# Supplementary Note: Sequence Variation in a Minibinder Against a Ribonuclease P Protein Component

The target is the ribonuclease P protein component from Parcubacteria group.

Target sequence: MALKKQNRLLGKDFLKNKKNGFWGRGVFLNIKINKNNFPESRFGFIVGLNISKKAVVRNLIKRRLRSIAEKNLPFIKKGFDIIVITRPQIVEKNYKKIEKDVLGALEQLKLLN

Starting minibinder, the first parent sequence: DDFFEDFEFDDDDDDDDDTMQLLQIALEIEFLLSEAANGDPSSLKEAISLFIEFVAEFESVRSNLSSKWRKFFRSKQISFGAEIIKLLLKQ

The predicted pose of the binder on its target:
């Protein structure tokens, strides 16, 4: 269920990256990417208070996004830092709808193998 | 807890709610400014509105943030202000 450590983007790694990235657009989320210098792609998932004031809801959304990333990892190009920024429309959407939105944004960015 | 301020975005806990909220606002502003630079004037108006919210929220939670995150958000505040002015002058 959880992503391996090598595929997790840490705050310190995010803070080092000053370059403007490339954006992919979805309905429930936007994705920003930057090339990294590592053999693996790393994921960060931003689910803030504007999505829900309830921590249970925010954590559920984070877990679904992690699962989607882990499931699709073999089909995602390596060597990128990938930040998923959620939008309020993601609340109460099922796994399949969120997955389609993630993959659509990644396809715009040409990150799918 | 004696750990470094290594913050993982995909943590199951909400220990850094103030940081995550500010980060979400900042990244949304960055997205909107990118859209505005590509010729979408409604994105610029939305970015300005969200920037005002960002400034207020940053001031409100400033004392709760780590030193590294305060520096990051201050740098973003300055760069967002400059980019907004740049885009307004292109009208």
């Amino acid at each position: 269920m959880a992503l391996k450590k090598q595929n997790r983007l840490l705050g310190k790694d995010f803070l080092k990256n000053k370059k403007n990235g490339f954006w992919g657009r979805g309905v429930f989320l936007n994705i920003k990417i930057n090339k990294n210098n590592f053999p693996e792609s790393r994921f960060g998932f931003i689910v803030g208070l504007n999505i829900s004031k309830k921590a249970v809801v925010r954590n559920l959304i984070k877990r679904r996004l992690r699962s989607i990333a882990e499931k699709n990892l073999p089909f995602i190009k390596k060597g990128f830092d990938i930040i998923v920024i959620t939008r309020p429309q993601i609340v109460e959407k099922n796994y399949k709808k969120i997955e389609k939105d993630v993959l659509g944004a990644l396809e715009q960015l040409k990150l799918l193998n | 807890d004696d750990f470094f301020e290594d913050f993982e975005f995909d943590d199951d806990d909400d220990d850094d709610d103030d940081t995550m909220q500010l980060l979400q606002i900042a990244l949304e502003i960055e997205f909107l400014l990118s859209e505005a630079a590509n010729g979408d004037p409604s994105s610029l108006k939305e970015a300005i509105s969200l920037f005002i919210e960002f400034v207020a929220e940053f001031e409100s939670v400033r004392s709760n943030l780590s030193s590294k995150w305060r520096k990051f958000f201050r740098s973003k505040q300055i760069s967002f202000g400059a980019e907004i002015i740049k885009l307004l002058l292109k009208q």

The structures and the effects on binding described here are all computed; they are presumably reasonable guesses from a structure prediction model, not measured results.

## 1. D17Q

The first candidate carries one substitution, D17Q, in binder helix 2. In the parent sequence, D17 packs against target L49 and forms a salt bridge with target R58. The candidate ranks about level with its parent, which is retained. Q17 keeps the L49 contact but not the salt bridge, and binder F9 loses its contact with target I46. The likely reading is that the charge pair with R58 adds little by itself, since an uncharged polar side chain serves about as well.

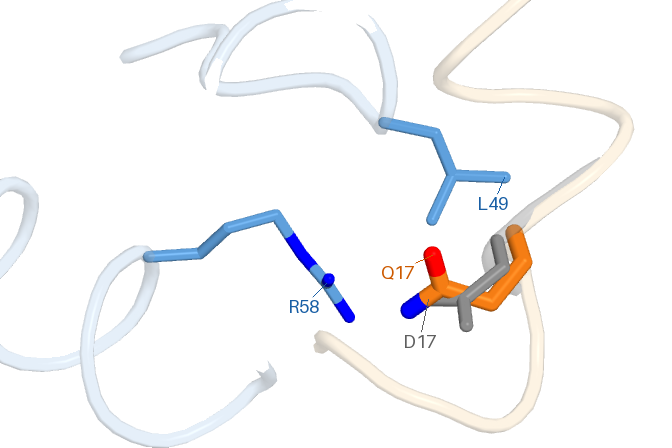
Close-up of D17Q, with the old side chain in gray, the new one in orange and target residues L49 and R58 in blue. Here and below, any dashes link polar atoms that lie close in one sampled model; the text counts only contacts that most of the models share.

## 2. E8M and E30W

This candidate combines E8M in helix 1 with E30W in helix 2. In the parent sequence, E8 pairs with target R8 and touches target L10, while E30 packs against target W23 and forms a salt bridge with target K32. The candidate scores far below the parent, which stays in place. The model finds no placement it can trust, so no new contacts can be described. Both substitutions remove a negative charge facing a basic target residue, which may contribute, but the two effects cannot be separated.

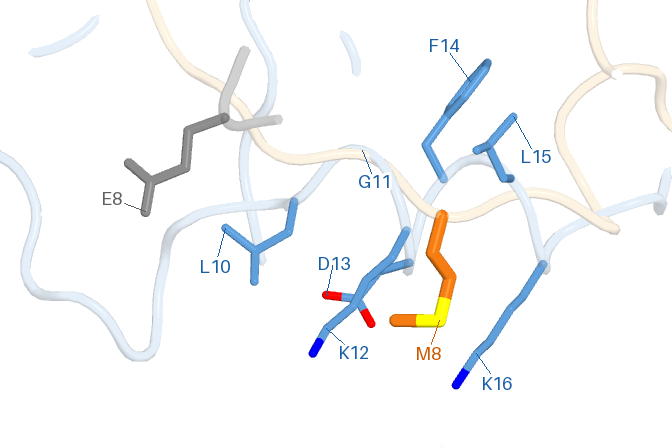
Close-up of E8M, with the variant laid onto the earlier design's pose, near target residues L10 to L15 and K16.

## 3. Q24H and A26M

Both substitutions, Q24H and A26M, lie in helix 2. Q24 packs against target I46, I51 and I85 and hydrogen-bonds to G48 and T86; A26 has no steady target contact. The pair is predicted to bind more tightly and becomes the new parent sequence. H24 keeps the earlier contacts and adds packing on G48, N50 and T86, plus a hydrogen bond to N50. M26 still touches nothing steadily. The binder also shifts, losing the E8 contacts with R8 and L10. A plausible reason for the gain is that histidine offers both a flat aromatic ring and polar atoms, though A26M is not tested separately.

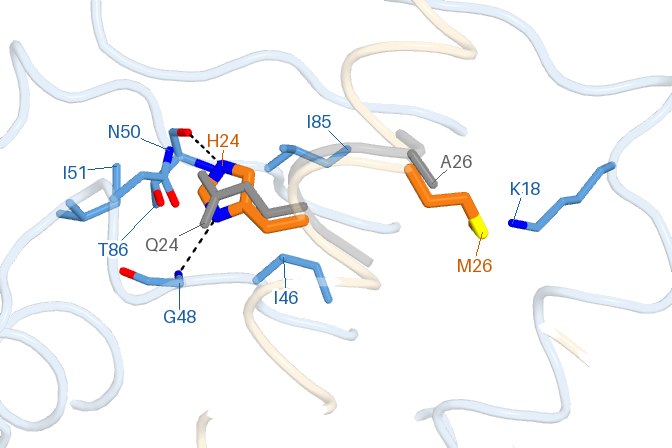
Close-up of Q24H and A26M, with target residues K18, I46, G48, N50, I51, I85 and T86.

## 4. D17L and Q21V

Here D17L and Q21V replace two polar residues of helix 2 with aliphatic ones. D17 packs against target L49 and pairs with R58; Q21 packs against L49 and N50, and its side chain hydrogen-bonds to the backbone of both. The predicted loss is large, and the parent sequence is unchanged. L17 only grazes R58, V21 keeps just the L49 packing, and binder L23 loses I46 as the pose shifts. Valine cannot replace glutamine's side-chain hydrogen bonds, which probably matters, but the share owed to each substitution is unknown.

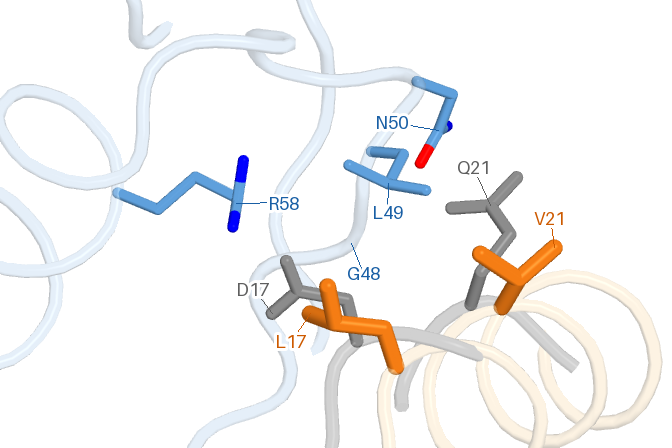
Close-up of Q21V and D17L, with target residues G48, L49, N50 and R58.

## 5. K76Q

K76Q is a single substitution in helix 4, where K76 makes no steady contact with the target. The candidate ranks better and becomes the parent sequence. Q76 hydrogen-bonds to target K19, and across the interface binder E30 gains a hydrogen bond to target N17 and packing on W23. With only one residue changed, the predicted gain belongs to K76Q. Removing a positive charge beside a lysine of the target is a likely part of it.

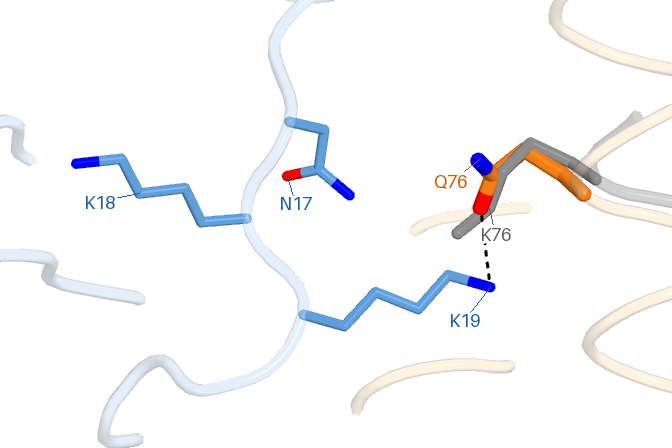
Close-up of K76Q, with target residues N17, K18 and K19.

## 6. F3M, D12Q, E28L and E35L

Four substitutions come together: F3M in helix 1, D12Q in a loop, and E28L and E35L in helix 2. In the parent sequence, F3 and D12 have no steady target contact, E28 only brushes N50, I85 and T86, and E35 forms a salt bridge with target R25. The candidate ranks worse and is not carried forward. L28 gains packing on I85, while L35 has little left but a glancing touch of R25. The missing charge pair at R25 may outweigh the added greasy contact, although the combination does not prove it.

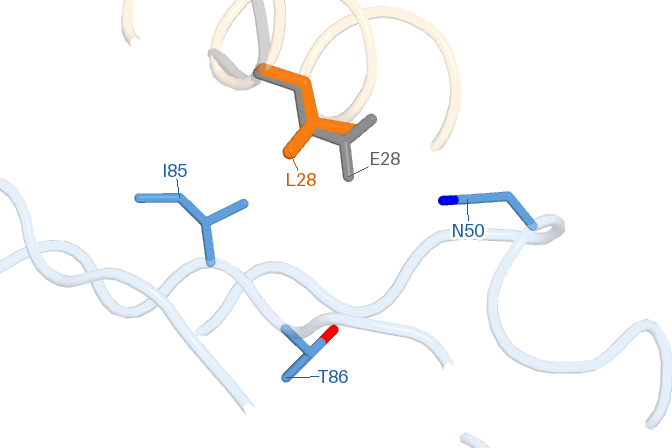
Close-up of E28L, with target residues N50, I85 and T86.

## 7. F3I

F3I changes one helix 1 residue that has no steady contact with the target. The candidate scores about the same as the parent sequence, which is kept. I3 also touches nothing steadily, although binder D11 gains a salt bridge with target R8. A residue away from the interface can probably trade one hydrophobic side chain for another at little cost; the new D11 pairing brings no visible benefit.

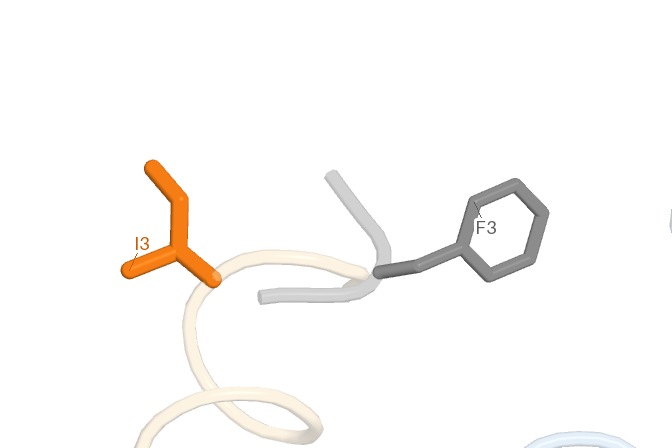
Close-up of F3I, with the old binder laid onto the new pose and no target residue close enough to be drawn.

## 8. F4E

The next position in helix 1 is altered by F4E, a change from a large aromatic side chain to a charged one. F4 has no steady target contact. Predicted binding is essentially unchanged, and the parent sequence stands. E4 makes no steady contact either, which fits a position that takes little direct part in the interface.

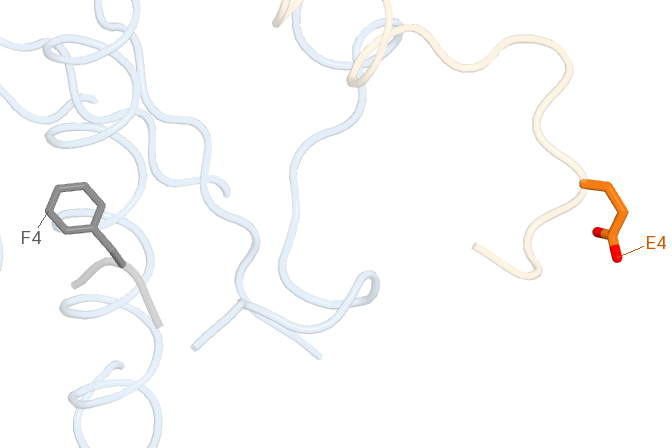
Close-up of F4E, with the old binder laid onto the new pose and no target residue close enough to be drawn.

## 9. M20H, L23F, E30I and F72G

This candidate joins M20H, L23F and E30I in helix 2 with F72G in helix 4. M20 lightly touches target I46; L23 packs against F14 and I46; E30 contacts N17, W23 and K32; F72 packs against L15 and N17. It is predicted to bind far more weakly, so the parent sequence remains. The binder adopts a different pose: H20 and G72 have no steady contact, F23 meets only G11, and I30 only K18. Loss of the bulky F72 side chain and of E30's charge are both plausible causes, but neither is isolated.

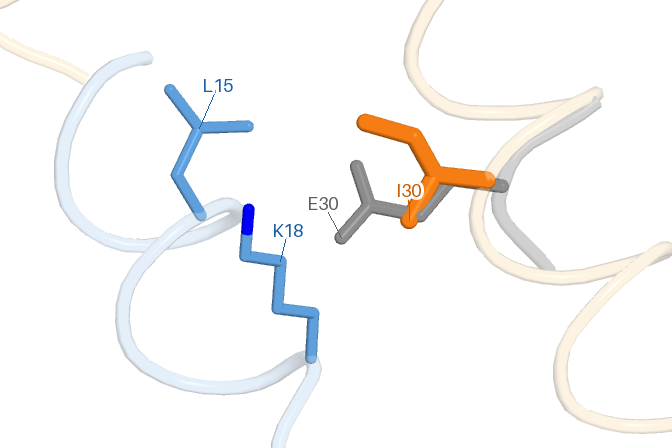
Close-up of E30I, with the old binder laid onto the new pose and target residues L15 and K18.

## 10. M20Q, L27F, E30K and F80L

M20Q, L27F and E30K alter helix 2, and F80L alters helix 4. M20 lightly touches target I46, L27 packs against I46 and I85, E30 contacts N17, W23 and K32, and F80 grazes K19. The candidate ranks far worse and is set aside. Yet F27 reaches more of the target, adding K32 and I83, and Q20 hydrogen-bonds to the backbone of V47. K30 keeps only W23, and L80 touches nothing steadily. Placing a lysine where E30 had paired with target K32 probably introduces repulsion, a likely but unisolated cause.

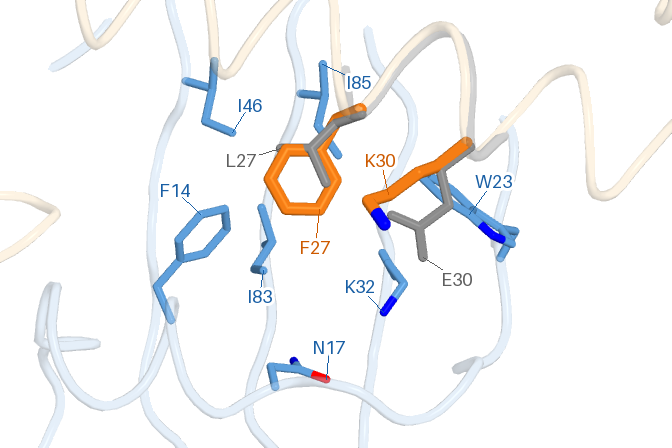
Close-up of L27F and E30K, with target residues F14, N17, W23, K32, I46, I83 and I85.

## 11. D12W and F80H

D12W lies in a loop and F80H in helix 4. D12 has no steady contact in the parent sequence, and F80 only skims target K19. The candidate ranks about the same, leaving the parent unchanged. W12 packs against G11, F14 and I46 and its side chain hydrogen-bonds to the backbone of F45; H80 hydrogen-bonds to K19, while binder S79 loses its own bond there. The contacts do not explain why so much new packing brings no predicted gain.

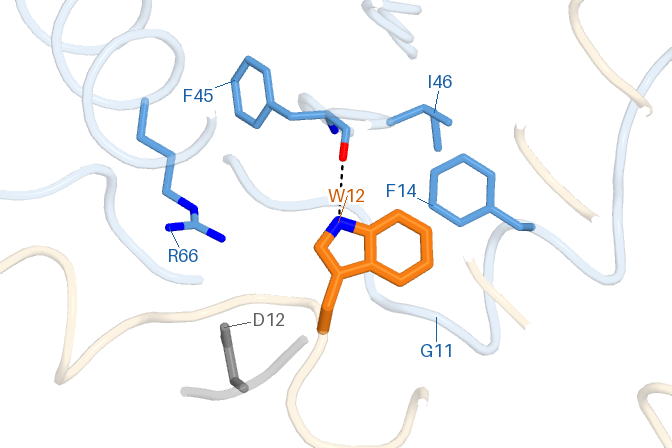
Close-up of D12W, with the old binder laid onto the new pose and target residues G11, F14, F45, I46 and R66.

## 12. Q21T

Q21T is a single substitution in helix 2. Q21 packs against target L49 and N50 and hydrogen-bonds to the backbone of both. The candidate scores below the parent sequence, which is retained. T21 still packs against L49 and bonds to its backbone, but no longer engages N50. Threonine is polar but shorter than glutamine, so reach is the probable shortfall.

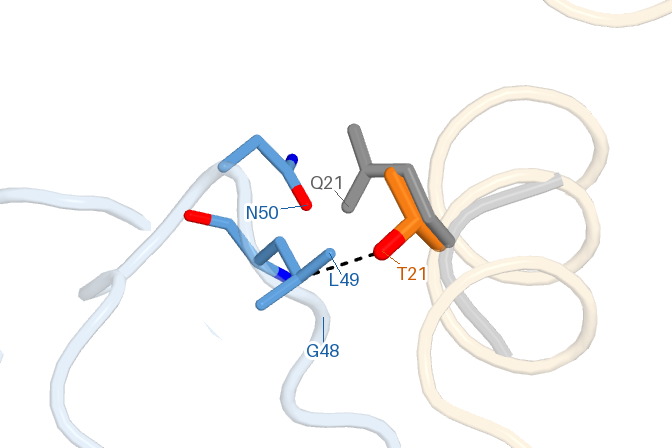
Close-up of Q21T, with target residues G48, L49 and N50.

## 13. D15S, Q21M, E28R and F31L

D15S sits in a loop; Q21M, E28R and F31L are in helix 2. D15 faintly touches target K62, Q21 engages L49 and N50, E28 brushes N50, I85 and T86, and F31 packs against W23, R25 and N30. The predicted loss is large, and the parent sequence holds. M21 retains only L49, L31 drops R25, S15 has no steady contact, and R28 still only brushes the target. Methionine has length but lacks glutamine's hydrogen-bonding group, which may contribute alongside the smaller side chain at 31.

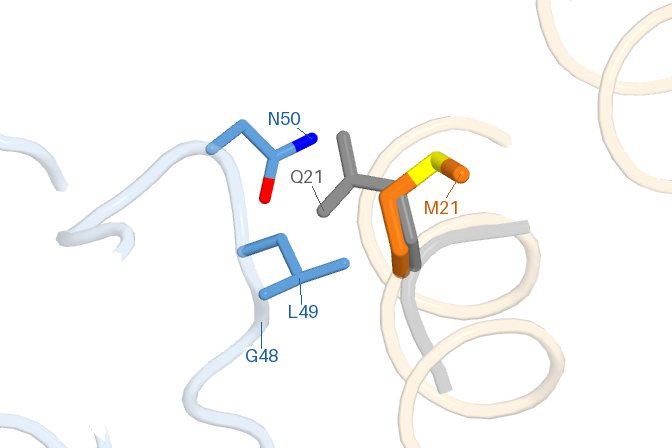
Close-up of Q21M, with target residues G48, L49 and N50.

## 14. F4D and E30F

F4D in helix 1 is paired with E30F in helix 2. F4 has no steady target contact; E30 hydrogen-bonds to N17, packs against W23 and pairs with K32. The candidate ranks far worse and is not adopted. D4 remains without contact, while F30 packs only against K18. The pose shifts, bringing binder F3 onto L15 but taking L23 off F14. Loss of E30's negative charge is the likelier cause, given that the similar F4E is neutral alone.

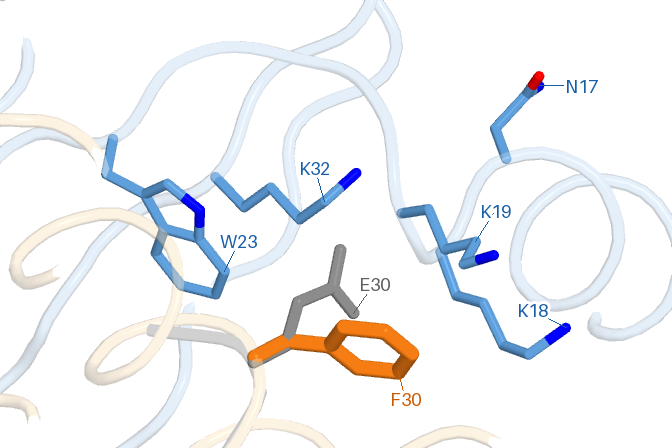
Close-up of E30F, with target residues N17, K18, K19, W23 and K32.

## 15. F3W, F31I, E35Q and F80I

This candidate has F3W in helix 1, F31I and E35Q in helix 2, and F80I in helix 4. F3 has no steady contact, F31 packs against target W23, R25 and N30, E35 pairs with R25, and F80 grazes K19. It is predicted to bind far more weakly, and the parent sequence stays. W3 gains G11, but I31 loses R25, Q35 only grazes that arginine, and I80 touches nothing steadily. Weaker engagement of R25 by two neighboring side chains is a reasonable explanation, not a proven one.

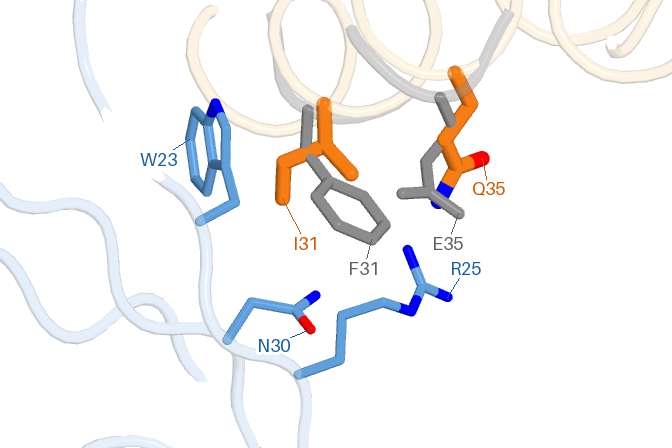
Close-up of F31I and E35Q, with target residues W23, R25 and N30.

## 16. H24R and F80L

H24R in helix 2 is combined with F80L in helix 4. H24 packs against target I46, G48, I51 and I85 and hydrogen-bonds to N50 and to the backbone of G48 and T86; F80 skims K19. The candidate scores far below the parent sequence, which is kept. R24 retains only I46 and N50, and L80 has no steady contact. Arginine is long and charged, probably a poor substitute for a compact aromatic ring among isoleucines, although F80L is not separated here.

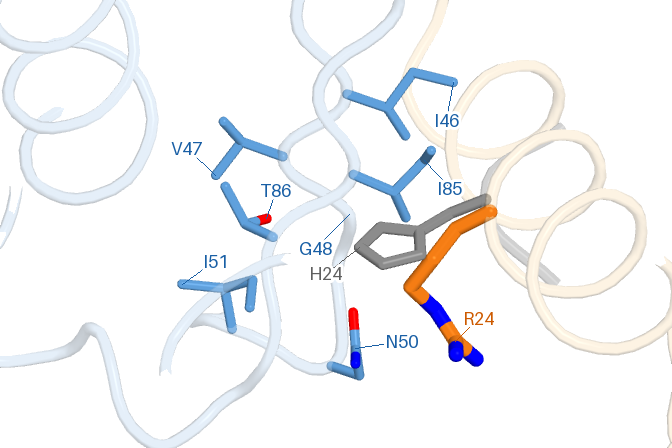
Close-up of H24R, with target residues I46, V47, G48, N50, I51, I85 and T86.

## 17. F4E, L27Y, E53K and F80L

Four substitutions are combined: F4E in helix 1, L27Y in helix 2, E53K in helix 3 and F80L in helix 4. L27 packs against target I46 and I85, F80 grazes K19, and F4 and E53 have no steady contact. The candidate ranks better and replaces the parent sequence. Y27 packs against F14, W23, K32, I46, I83 and I85, whereas E4, K53 and L80 touch nothing steadily. The broad aromatic side chain at 27 is the most visible source of the gain, but the other changes may contribute.

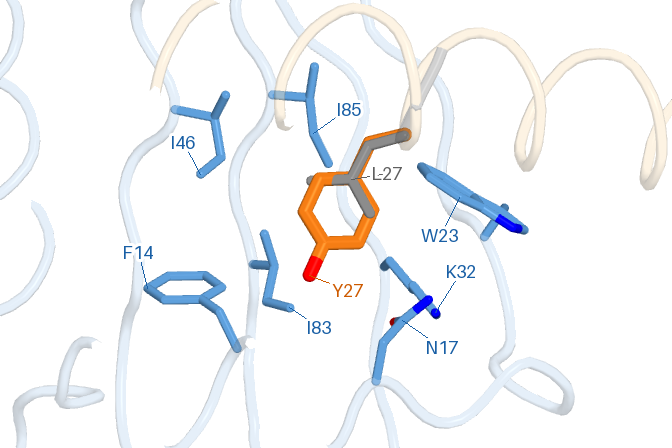
Close-up of L27Y, with target residues F14, N17, W23, K32, I46, I83 and I85.

## The final design and what this target wants

The last candidate is the overall best, and it ranks far better than the starting design. It combines F4E, Q24H, A26M, L27Y, E53K, K76Q and F80L.

Final sequence: DDFEEDFEFDDDDDDDDDTMQLLHIMYEIEFLLSEAANGDPSSLKEAISLFIKFVAEFESVRSNLSSKWRKFFRSQQISLGAEIIKLLLKQ

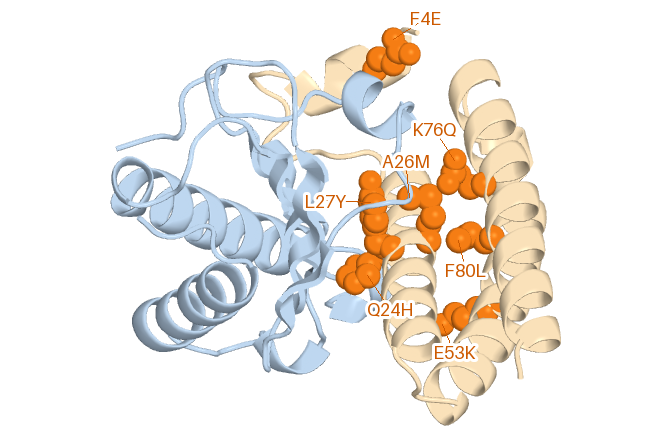
The whole final complex, with the target in pale blue, the binder in pale orange and the side chains that differ from the start as orange spheres.

The predictions favor a binder whose helix 2 carries most of the interface. Its center should present aromatic side chains to the target's hydrophobic patch around I46, I83 and I85: histidine at 24, which also hydrogen-bonds to G48, N50 and T86, and tyrosine at 27. Both arrive with other changes, so their individual credit is provisional. Arginine at 24 is best avoided.

Position 21 wants glutamine, long enough and polar enough to engage L49 and N50. Threonine alone is worse, and valine and methionine appear only in poorer combinations. At 17, aspartate and glutamine are about equal; leucine is doubtful.

Glutamate at 30 and 35 suits target K32 and R25. Every combination replacing either one ranks lower, though none isolates the cause. The same caution applies to phenylalanine at 31, beside W23 and R25, and at 72, beside F14 and L15.

In helix 4, glutamine at 76 is favored over lysine near the target's own lysines, the clearest single gain. Positions 3 and 4 tolerate change when altered alone, so effort is better spent on helix 2. Added contacts are no guarantee: tryptophan at 12 gains several, yet its candidate ranks no better.